# A nanobody against 4-hydroxybenzoyl-CoA thioesterase

One valine stands out at this site on 4-hydroxybenzoyl-CoA thioesterase from Betaproteobacteria. Set in a strand, it offers a nanobody both a backbone hydrogen bond and a nonpolar side chain to lean on.

Target sequence: MKPSRLEFVVDFADCDPARIVYYPRYFEWFDRATERLFRERGLAWPELWAQYRLAGFPIVDAAAKFLGPSRFGDHIIIESWIGEWRNKLFQVQHRVINADQTVVEGHELRVWALRDPVNPEGMKAGPIPMEIRARFEE

Starting nanobody: EVQLVESGGGLVQPGGSLTLSCAASGFTSSINLTAWYRQAPGKKRELVAFIFSNGDAVYMDSVKGRFTISRDNAKNSVYLQMNSLRAEDTAVYYCAALLRGAYQLSWGQGTLVTVSS

Folding the sequences together gives this model.
């Protein structure tokens, strides 16, 4: 499976007073990277939500292993891919690269959540269509 | 912020039953879903089941048919009814909540379940 890449420079707003990335920022970046991963395969979220009547992809598990810091001004690459498909869930894997070294490894487990036809603010987990999974098999 | 407190853990024999409770306090109206996890000694934490605010529930294969997750909105509580317990269900059980707009889960402190003769 070919990883997607999200690239940017660490901004001052991403850091604590020691100019080191504040660790919860990585989880925000992983969410952006997951959106990028889908968009690069022609699965932009606004269209995907409308086509499949999705409420979204709520996160039901997330973890990261912090191997080294990143600092203000560093060039960051986040590589992301689908690690596992389940019936109603999928796992996204992330690798944060700084100066050609992996500094964070992360993952999240997300739900294929449909809009509840009875309660418009509710969600219902549903099976992931095979045509969606096929978009990631290159 | 949300704070979560688990209770109801203990020692039970194989084939027995136990009900775990997860009481939430703080900004509980922002909870999108509540989940139960468990961590056996020497193993990675694993997801057990979760429930959306509308009551829709999802179970992992290892517990499907034996465990039931439910919620009581009046008490801001989520329950895990565990039936037909096996030695392999021995673990510290954690509840966690995903708040609207959050990228990380809010965790409780855990409650120990021991299934042993």
């Amino acid at each position: 499976m070919k990883p997607s890449r999200l690239e940017f420079v660490v901004d001052f707003a991403d850091c604590d007073p020691a100019r080191i990335v504040y660790y919860p920022r990585y989880f925000e970046w992983f969410d952006r990277a997951t959106e990028r991963l889908f968009r690069e395969r022609g699965l932009a979220w606004p269209e995907l939500w409308a086509q499949y009547r999705l409420a979204g992809f709520p996160i039901v598990d997330a973890a990261a292993k912090f191997l080294g810091p990143s600092r203000f001004g560093d060039h960051i690459i986040i590589e992301s891919w689908i690690g596992e498909w389940r019936n109603k869930l999928f796992q996204v894997q992330h690798r944060v690269i700084n100066a050609d070294q992996t500094v964070v490894e992360g993952h999240e487990l997300r739900v294929w959540a449909l809009r509840d036809p009875v309660n418009p603010e509710g969600m219902k987990a549903g099976p992931i269509p095979m045509e969606i999974r096929a978009r990631f098999e290159e | 912020e949300v704070q979560l407190v688990e209770s109801g853990g203990g020692l039970v024999q194989p084939g027995g039953s136990l009900t775990l409770s997860c009481a939430a306090s703080g900004f509980t109206s922002s909870i999108n879903l509540t989940a139960w996890y468990r961590q056996a000694p020497g193993k990675k934490r694993e997801l057990v089941a979760f429930i959306f605010s509308n009551g829709d529930a999802v179970y992992m294969d290892s517990v499907k048919g034996r465990f039931t997750i439910s919620r009581d909105n009046a008490k801001n509580s989520v329950y895990l009814q565990m039936n037909s317990l096996r030695a392999e269900d021995t673990a510290v059980y954690y509840c966690a909540a995903l708040l609207r707009g959050a990228y990380q889960l809010s965790w409780g402190q855990g409650t120990l379940v021991t299934v042993s003769s």

All structures and binding effects here come from computation, not experiment. Residues are numbered sequentially along each chain, without an antibody scheme.

That valine, target Val60, meets nanobody Leu33, Tyr37 and Phe50, while nanobody Arg45 forms a salt bridge with target Asp61 next door. Among the binding loops, CDR2 lies along target residues 122 to 125, and CDR3 reaches a helix. Each candidate is built on the best design so far and compared with it.

## CDR2 and its neighbours

Candidate 1 combines Asp56Pro with Tyr103Phe and scores far below the starting design. Originally, CDR2 Asp56 rests against target Lys124 and hydrogen-bonds to the Ala125 backbone, while CDR3 Tyr103 covers target Phe27, Glu28 and Asp31. The variant cannot be placed reliably. Proline may distort CDR2, but the two effects are not separated.

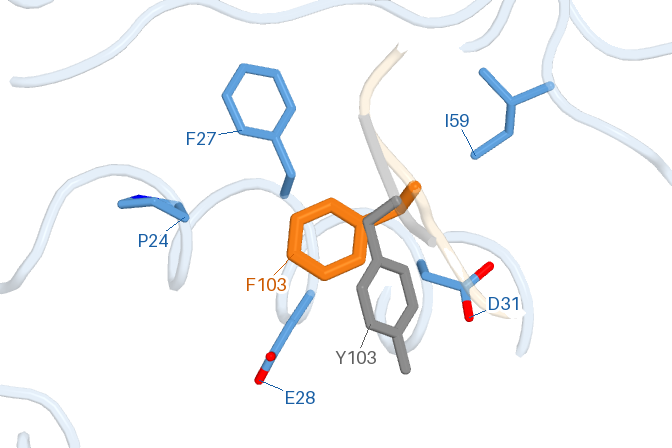
Tyr103Phe is overlaid on the earlier pose near target Phe27, Glu28 and Asp31, with the old side chain gray, the new one orange and target residues blue. Throughout, dashed lines are the polar contacts of just the one model drawn; the text follows the consensus of the predictions, so the two can differ.

Val58Asp, in candidate 2, is predicted to impair binding severely. Val58 of CDR2 only grazes target Ala125, yet aspartate leaves no dependable pose. Partly burying a charge could be costly even where contact is light.

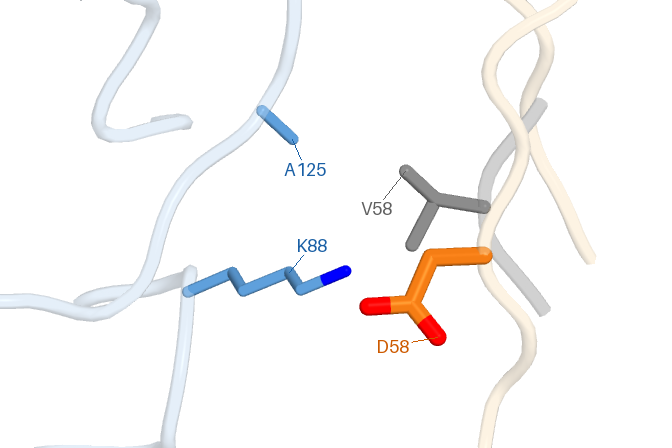
Val58Asp is shown with target Lys88 and Ala125.

Candidate 3 pairs Asn54Leu with Asp56Trp and is predicted to be very harmful. Asn54 of CDR2 touches target Gly122 and hydrogen-bonds to Asp116 and the Met123 backbone. The new contacts are uncertain, but two larger, hydrophobic side chains probably disrupt the polar network around nanobody positions 54 and 56.

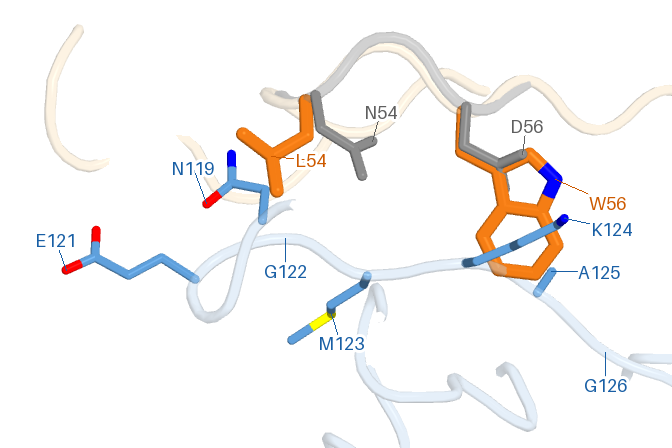
Asn54Leu and Asp56Trp are overlaid on the earlier pose beside target Gly122, Met123, Lys124 and Ala125.

With Leu33Ile and Phe52Thr, candidate 4 scores far below the start. Leu33 of CDR1 contacts target Val60, and Phe52 of CDR2 lies against target Met123 and Ala125. No clear arrangement replaces these contacts. Threonine may leave a gap where the ring sits, or isoleucine's branching may fit poorly.

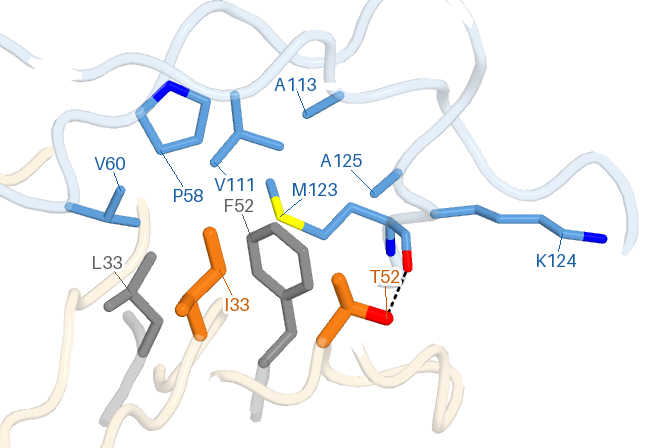
Leu33Ile and Phe52Thr appear among target Pro58, Val60, Val111, Met123 and Ala125.

Asn54Asp alone, candidate 5, is predicted to impair binding greatly. Its pose is unresolved, but the chemistry suggests a reason. Asparagine can donate a hydrogen bond to target Asp116, whereas aspartate, almost identical in shape, loses that donor and brings a repelling negative charge.

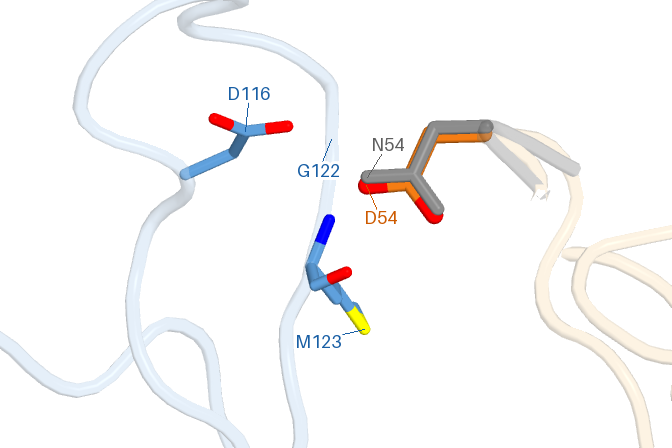
Asn54Asp is overlaid on the earlier pose beside target Asp116, Gly122 and Met123.

Candidate 6 carries Asp56Lys and scores far below the starting design. The original aspartate complements the positive charge of target Lys124. A lysine would plausibly repel it and disturb the bond to target Ala125, though there is no trustworthy pose to confirm this.

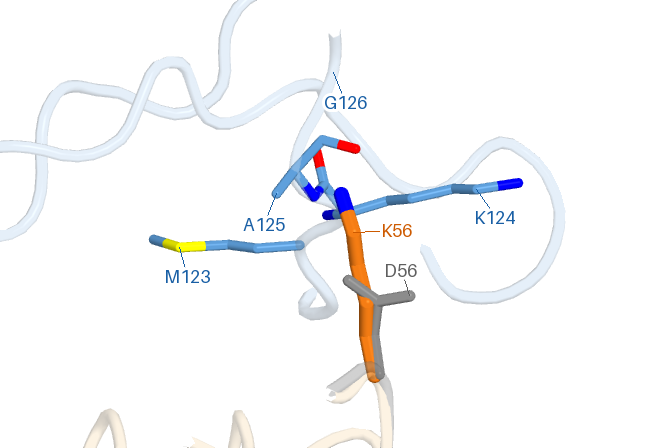
Asp56Lys is overlaid on the earlier pose near target Lys124 and Ala125.

Together, Asn54Tyr and Tyr103Arg are predicted to be very harmful in candidate 7. They replace the small amide bonded to target Asp116 and the ring lying on the target helix, and the nanobody's placement becomes uncertain. Crowding in CDR2, lost packing in CDR3 or both could be responsible.

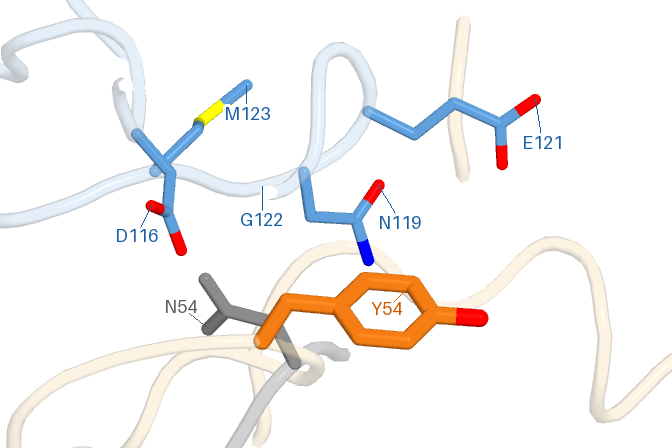
Asn54Tyr is shown with target Asp116, Asn119, Gly122 and Met123.

## Around the target's Val60

Candidate 8, Leu98Phe, scores below the start. Leu98 of CDR3 nestles against target Pro58 and Ile59, whereas phenylalanine meets Ile59 and Val60 in a shifted pose. Nanobody Asn32 gains contact with target Met123, but nanobody Tyr37 loses its packing against target Asp61. The larger ring seems to fit only by displacing the binder.

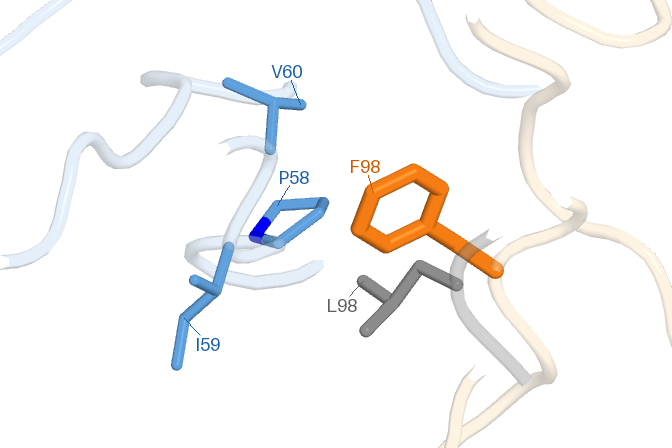
Leu98Phe appears beside target Pro58, Ile59 and Val60.

Phe50Tyr is predicted to impair binding in candidate 9. Phe50 of CDR2 sits on a nonpolar patch formed by target Val60, Leu89 and Val111, and tyrosine yields no convincing pose. Its hydroxyl may have to shed water without finding a hydrogen-bond partner.

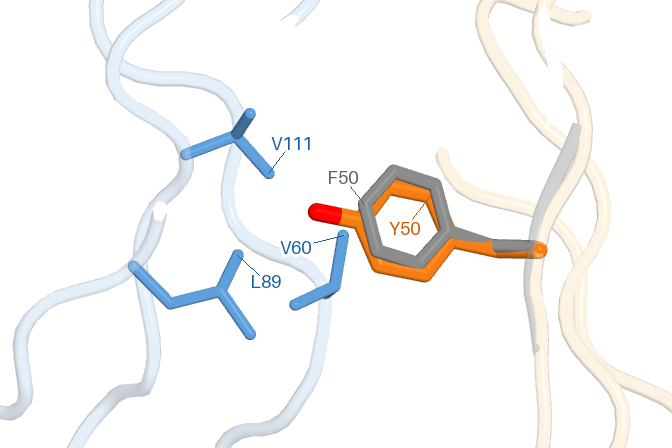
Phe50Tyr is overlaid on the earlier pose against target Val60, Leu89 and Val111.

Candidate 10 introduces Leu33Tyr and Val58Phe, and scores far below the starting design, which remains the best so far. Rings replace the leucine on target Val60 and the valine near target Ala125. Either might crowd the interface, but their new contacts cannot be established.

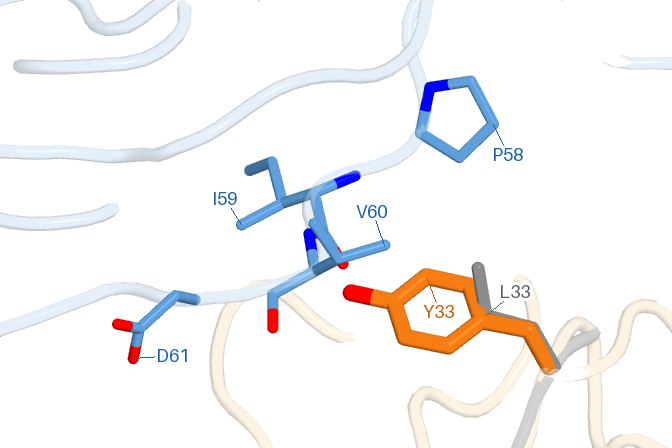
Leu33Tyr is overlaid on the earlier pose near target Pro58, Ile59, Val60 and Asp61.

## The three loops and the rim of the site

Asn32Leu with Tyr103Phe, candidate 11, is predicted to improve binding greatly. Where Asn32 of CDR1 only brushes target Met123, leucine packs against it, a natural pairing of nonpolar side chains. Phe103 keeps the tyrosine's contacts with target Phe27, Glu28 and Asp31. This candidate alone cannot apportion the credit. It becomes the best design so far, and both substitutions are carried forward.

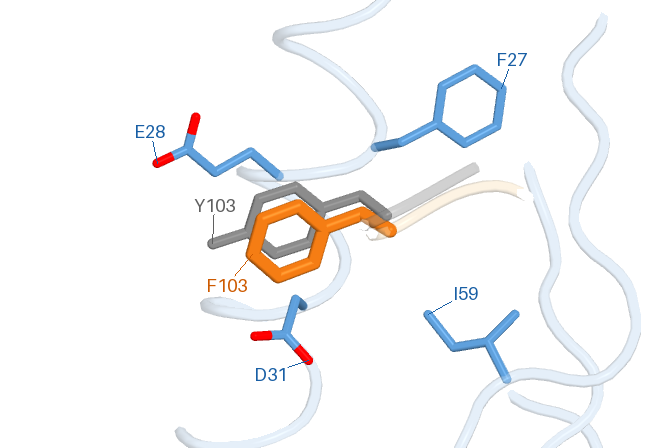
Tyr103Phe is shown with target Phe27, Glu28, Asp31 and Ile59.

Candidate 12 applies Val58Asp to this new background and scores far below it. The valine again makes only glancing contact with target Ala125, and aspartate again leaves the pose undetermined. The repeat suggests that this position tolerates negative charge poorly.

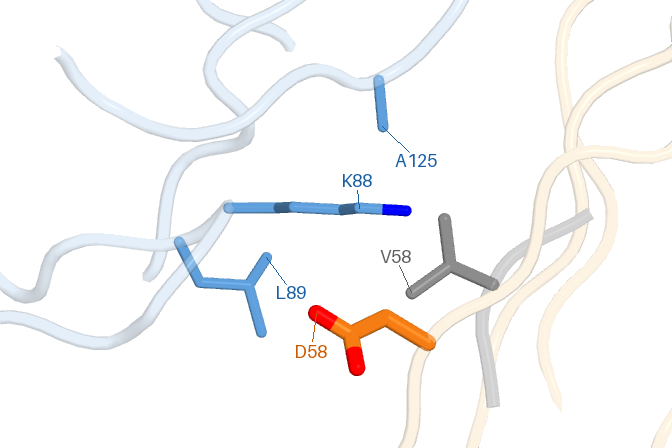
Val58Asp appears near target Lys88, Leu89 and Ala125.

In candidate 13, Leu98Asp and Arg100Asp are predicted to be very harmful. These CDR3 substitutions remove the leucine on target Pro58 and Ile59 and an arginine that just reaches target Glu121. No reliable complex emerges. Charge against a nonpolar surface and repulsion from the glutamate are both plausible causes.

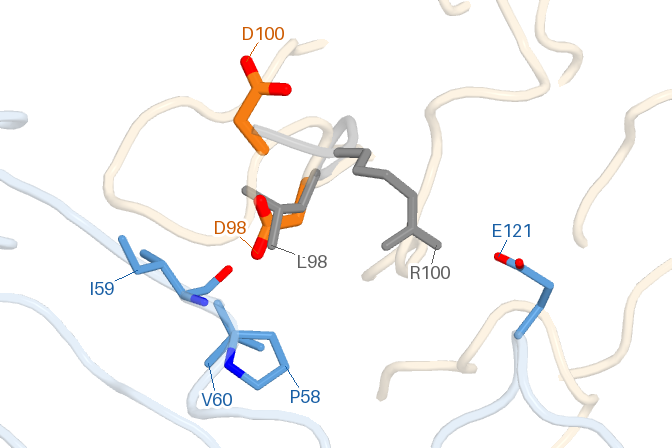
Leu98Asp and Arg100Asp are overlaid on the earlier pose with target Pro58, Ile59, Val60 and Glu121.

Ser53Lys, candidate 14, scores far below the best design so far. Ser53 of CDR2 has no consistent partner on the target, and the variant has no settled pose, so the contacts do not explain this result.

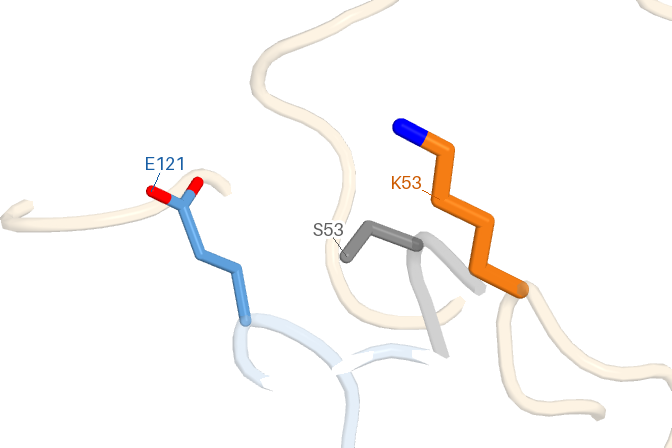
Ser53Lys is shown with target Glu121.

Candidate 15 joins Phe52Tyr to Leu105Tyr and is predicted to impair binding sharply. Beforehand, Phe52 contacts target Pro58, Val111, Met123 and Ala125, while CDR3 Leu105 skims target Ile59, Val60 and Asp61. Afterwards the arrangement is unclear. A hydroxyl in nonpolar surroundings or extra bulk beside the strand might be the cause.

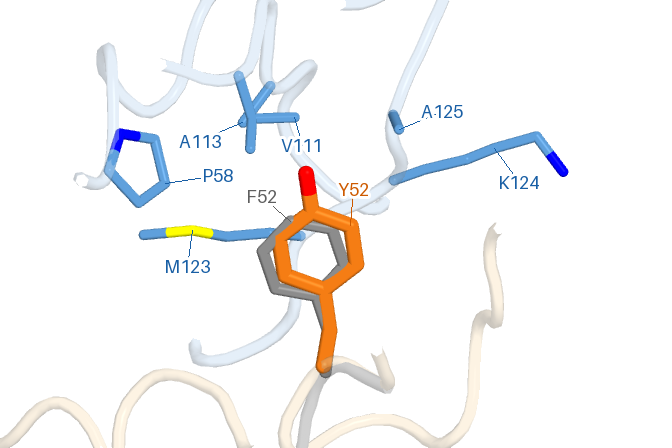
Phe52Tyr is overlaid on the earlier pose among target Pro58, Val111, Met123 and Ala125.

## CDR3 and the target helix

Phe103Arg is predicted to be very harmful in candidate 16. Arginine forms a salt bridge with target Glu28 but gives up the ring's packing across Phe27, Glu28 and Asp31. Nanobody Arg100 gains packing and a backbone hydrogen bond with target Glu121. Meanwhile, nanobody Phe52 and Asn54 lose contact with target Pro58 and Gly122 respectively, and nanobody Asp56 loses a salt bridge to target Lys124. The new polar bonds apparently cannot repay these losses.

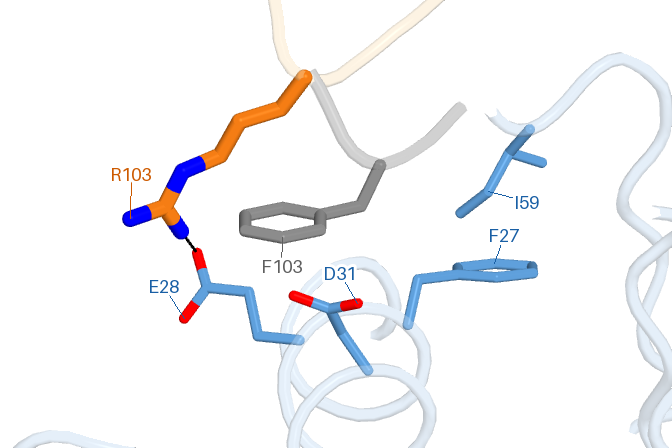
Phe103Arg appears beside target Phe27, Glu28, Asp31 and Ile59.

Candidate 17, Leu98Tyr, scores far below the best design so far. Leucine's fit against target Pro58 and Ile59 gives way to an uncertain pose. Taken with the phenylalanine result, this suggests that the space suits a smaller, aliphatic side chain.

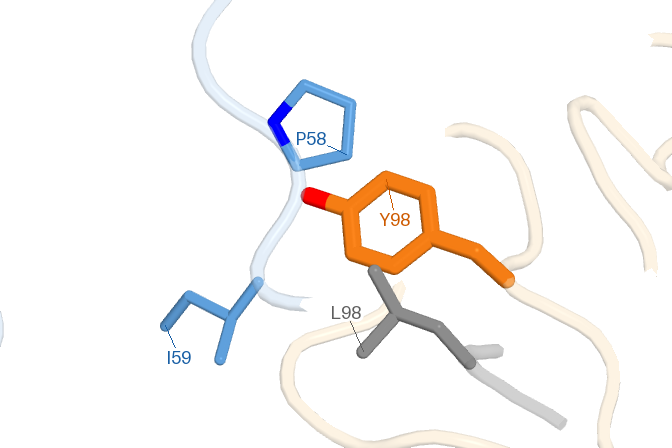
Leu98Tyr is shown with target Pro58 and Ile59.

Phe103Tyr, in candidate 18, is predicted to be helpful, and it is kept. Both rings contact target Phe27, Glu28 and Asp31, so the contacts do not explain the gain. The restored hydroxyl may suit the acidic surroundings, although no specific hydrogen bond is identified.

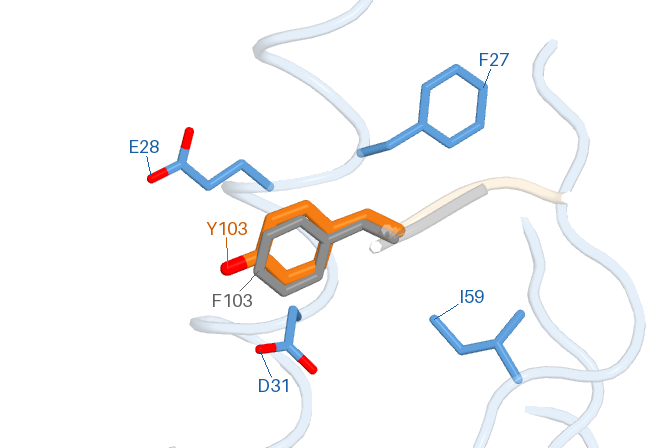
Phe103Tyr appears with target Phe27, Glu28, Asp31 and Ile59.

## The whole interface

Candidate 18 is the best design overall: EVQLVESGGGLVQPGGSLTLSCAASGFTSSILLTAWYRQAPGKKRELVAFIFSNGDAVYMDSVKGRFTISRDNAKNSVYLQMNSLRAEDTAVYYCAALLRGAYQLSWGQGTLVTVSS

It has a confidently modelled interface and scores far above the start. Its only net substitution is Asn32Leu, which therefore accounts for that predicted gain. Packing against target Met123, seen in candidate 11, is a possible reason, though it is not among the final model's clear contacts.

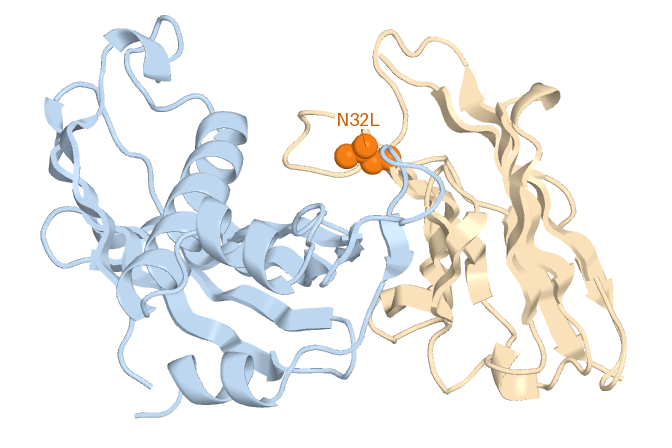
The final complex shows the target in pale blue and the nanobody in pale orange, with the Asn32Leu side chain as orange spheres.

For this target, the predictions favor leucine at nanobody position 32 and a nonpolar core of Leu33, Phe50, Phe52 and Leu98 over the surface around target Val60. Nanobody Tyr37 and Arg45 supply polar bonds to that strand, and nanobody Met60 covers target Leu89, though none of the three is varied here. In CDR2, the predictions favor the amide of Asn54 facing target Asp116 and the acid of Asp56 beside target Lys124. Against the helix they prefer an aromatic ring at nanobody position 103, with tyrosine ahead of phenylalanine.

Single substitutions in the nanobody argue against rings at 98, a hydroxyl on the ring at 50, aspartate at 54 or 58, lysine at 53 or 56, and arginine at 103, even when it gains a salt bridge.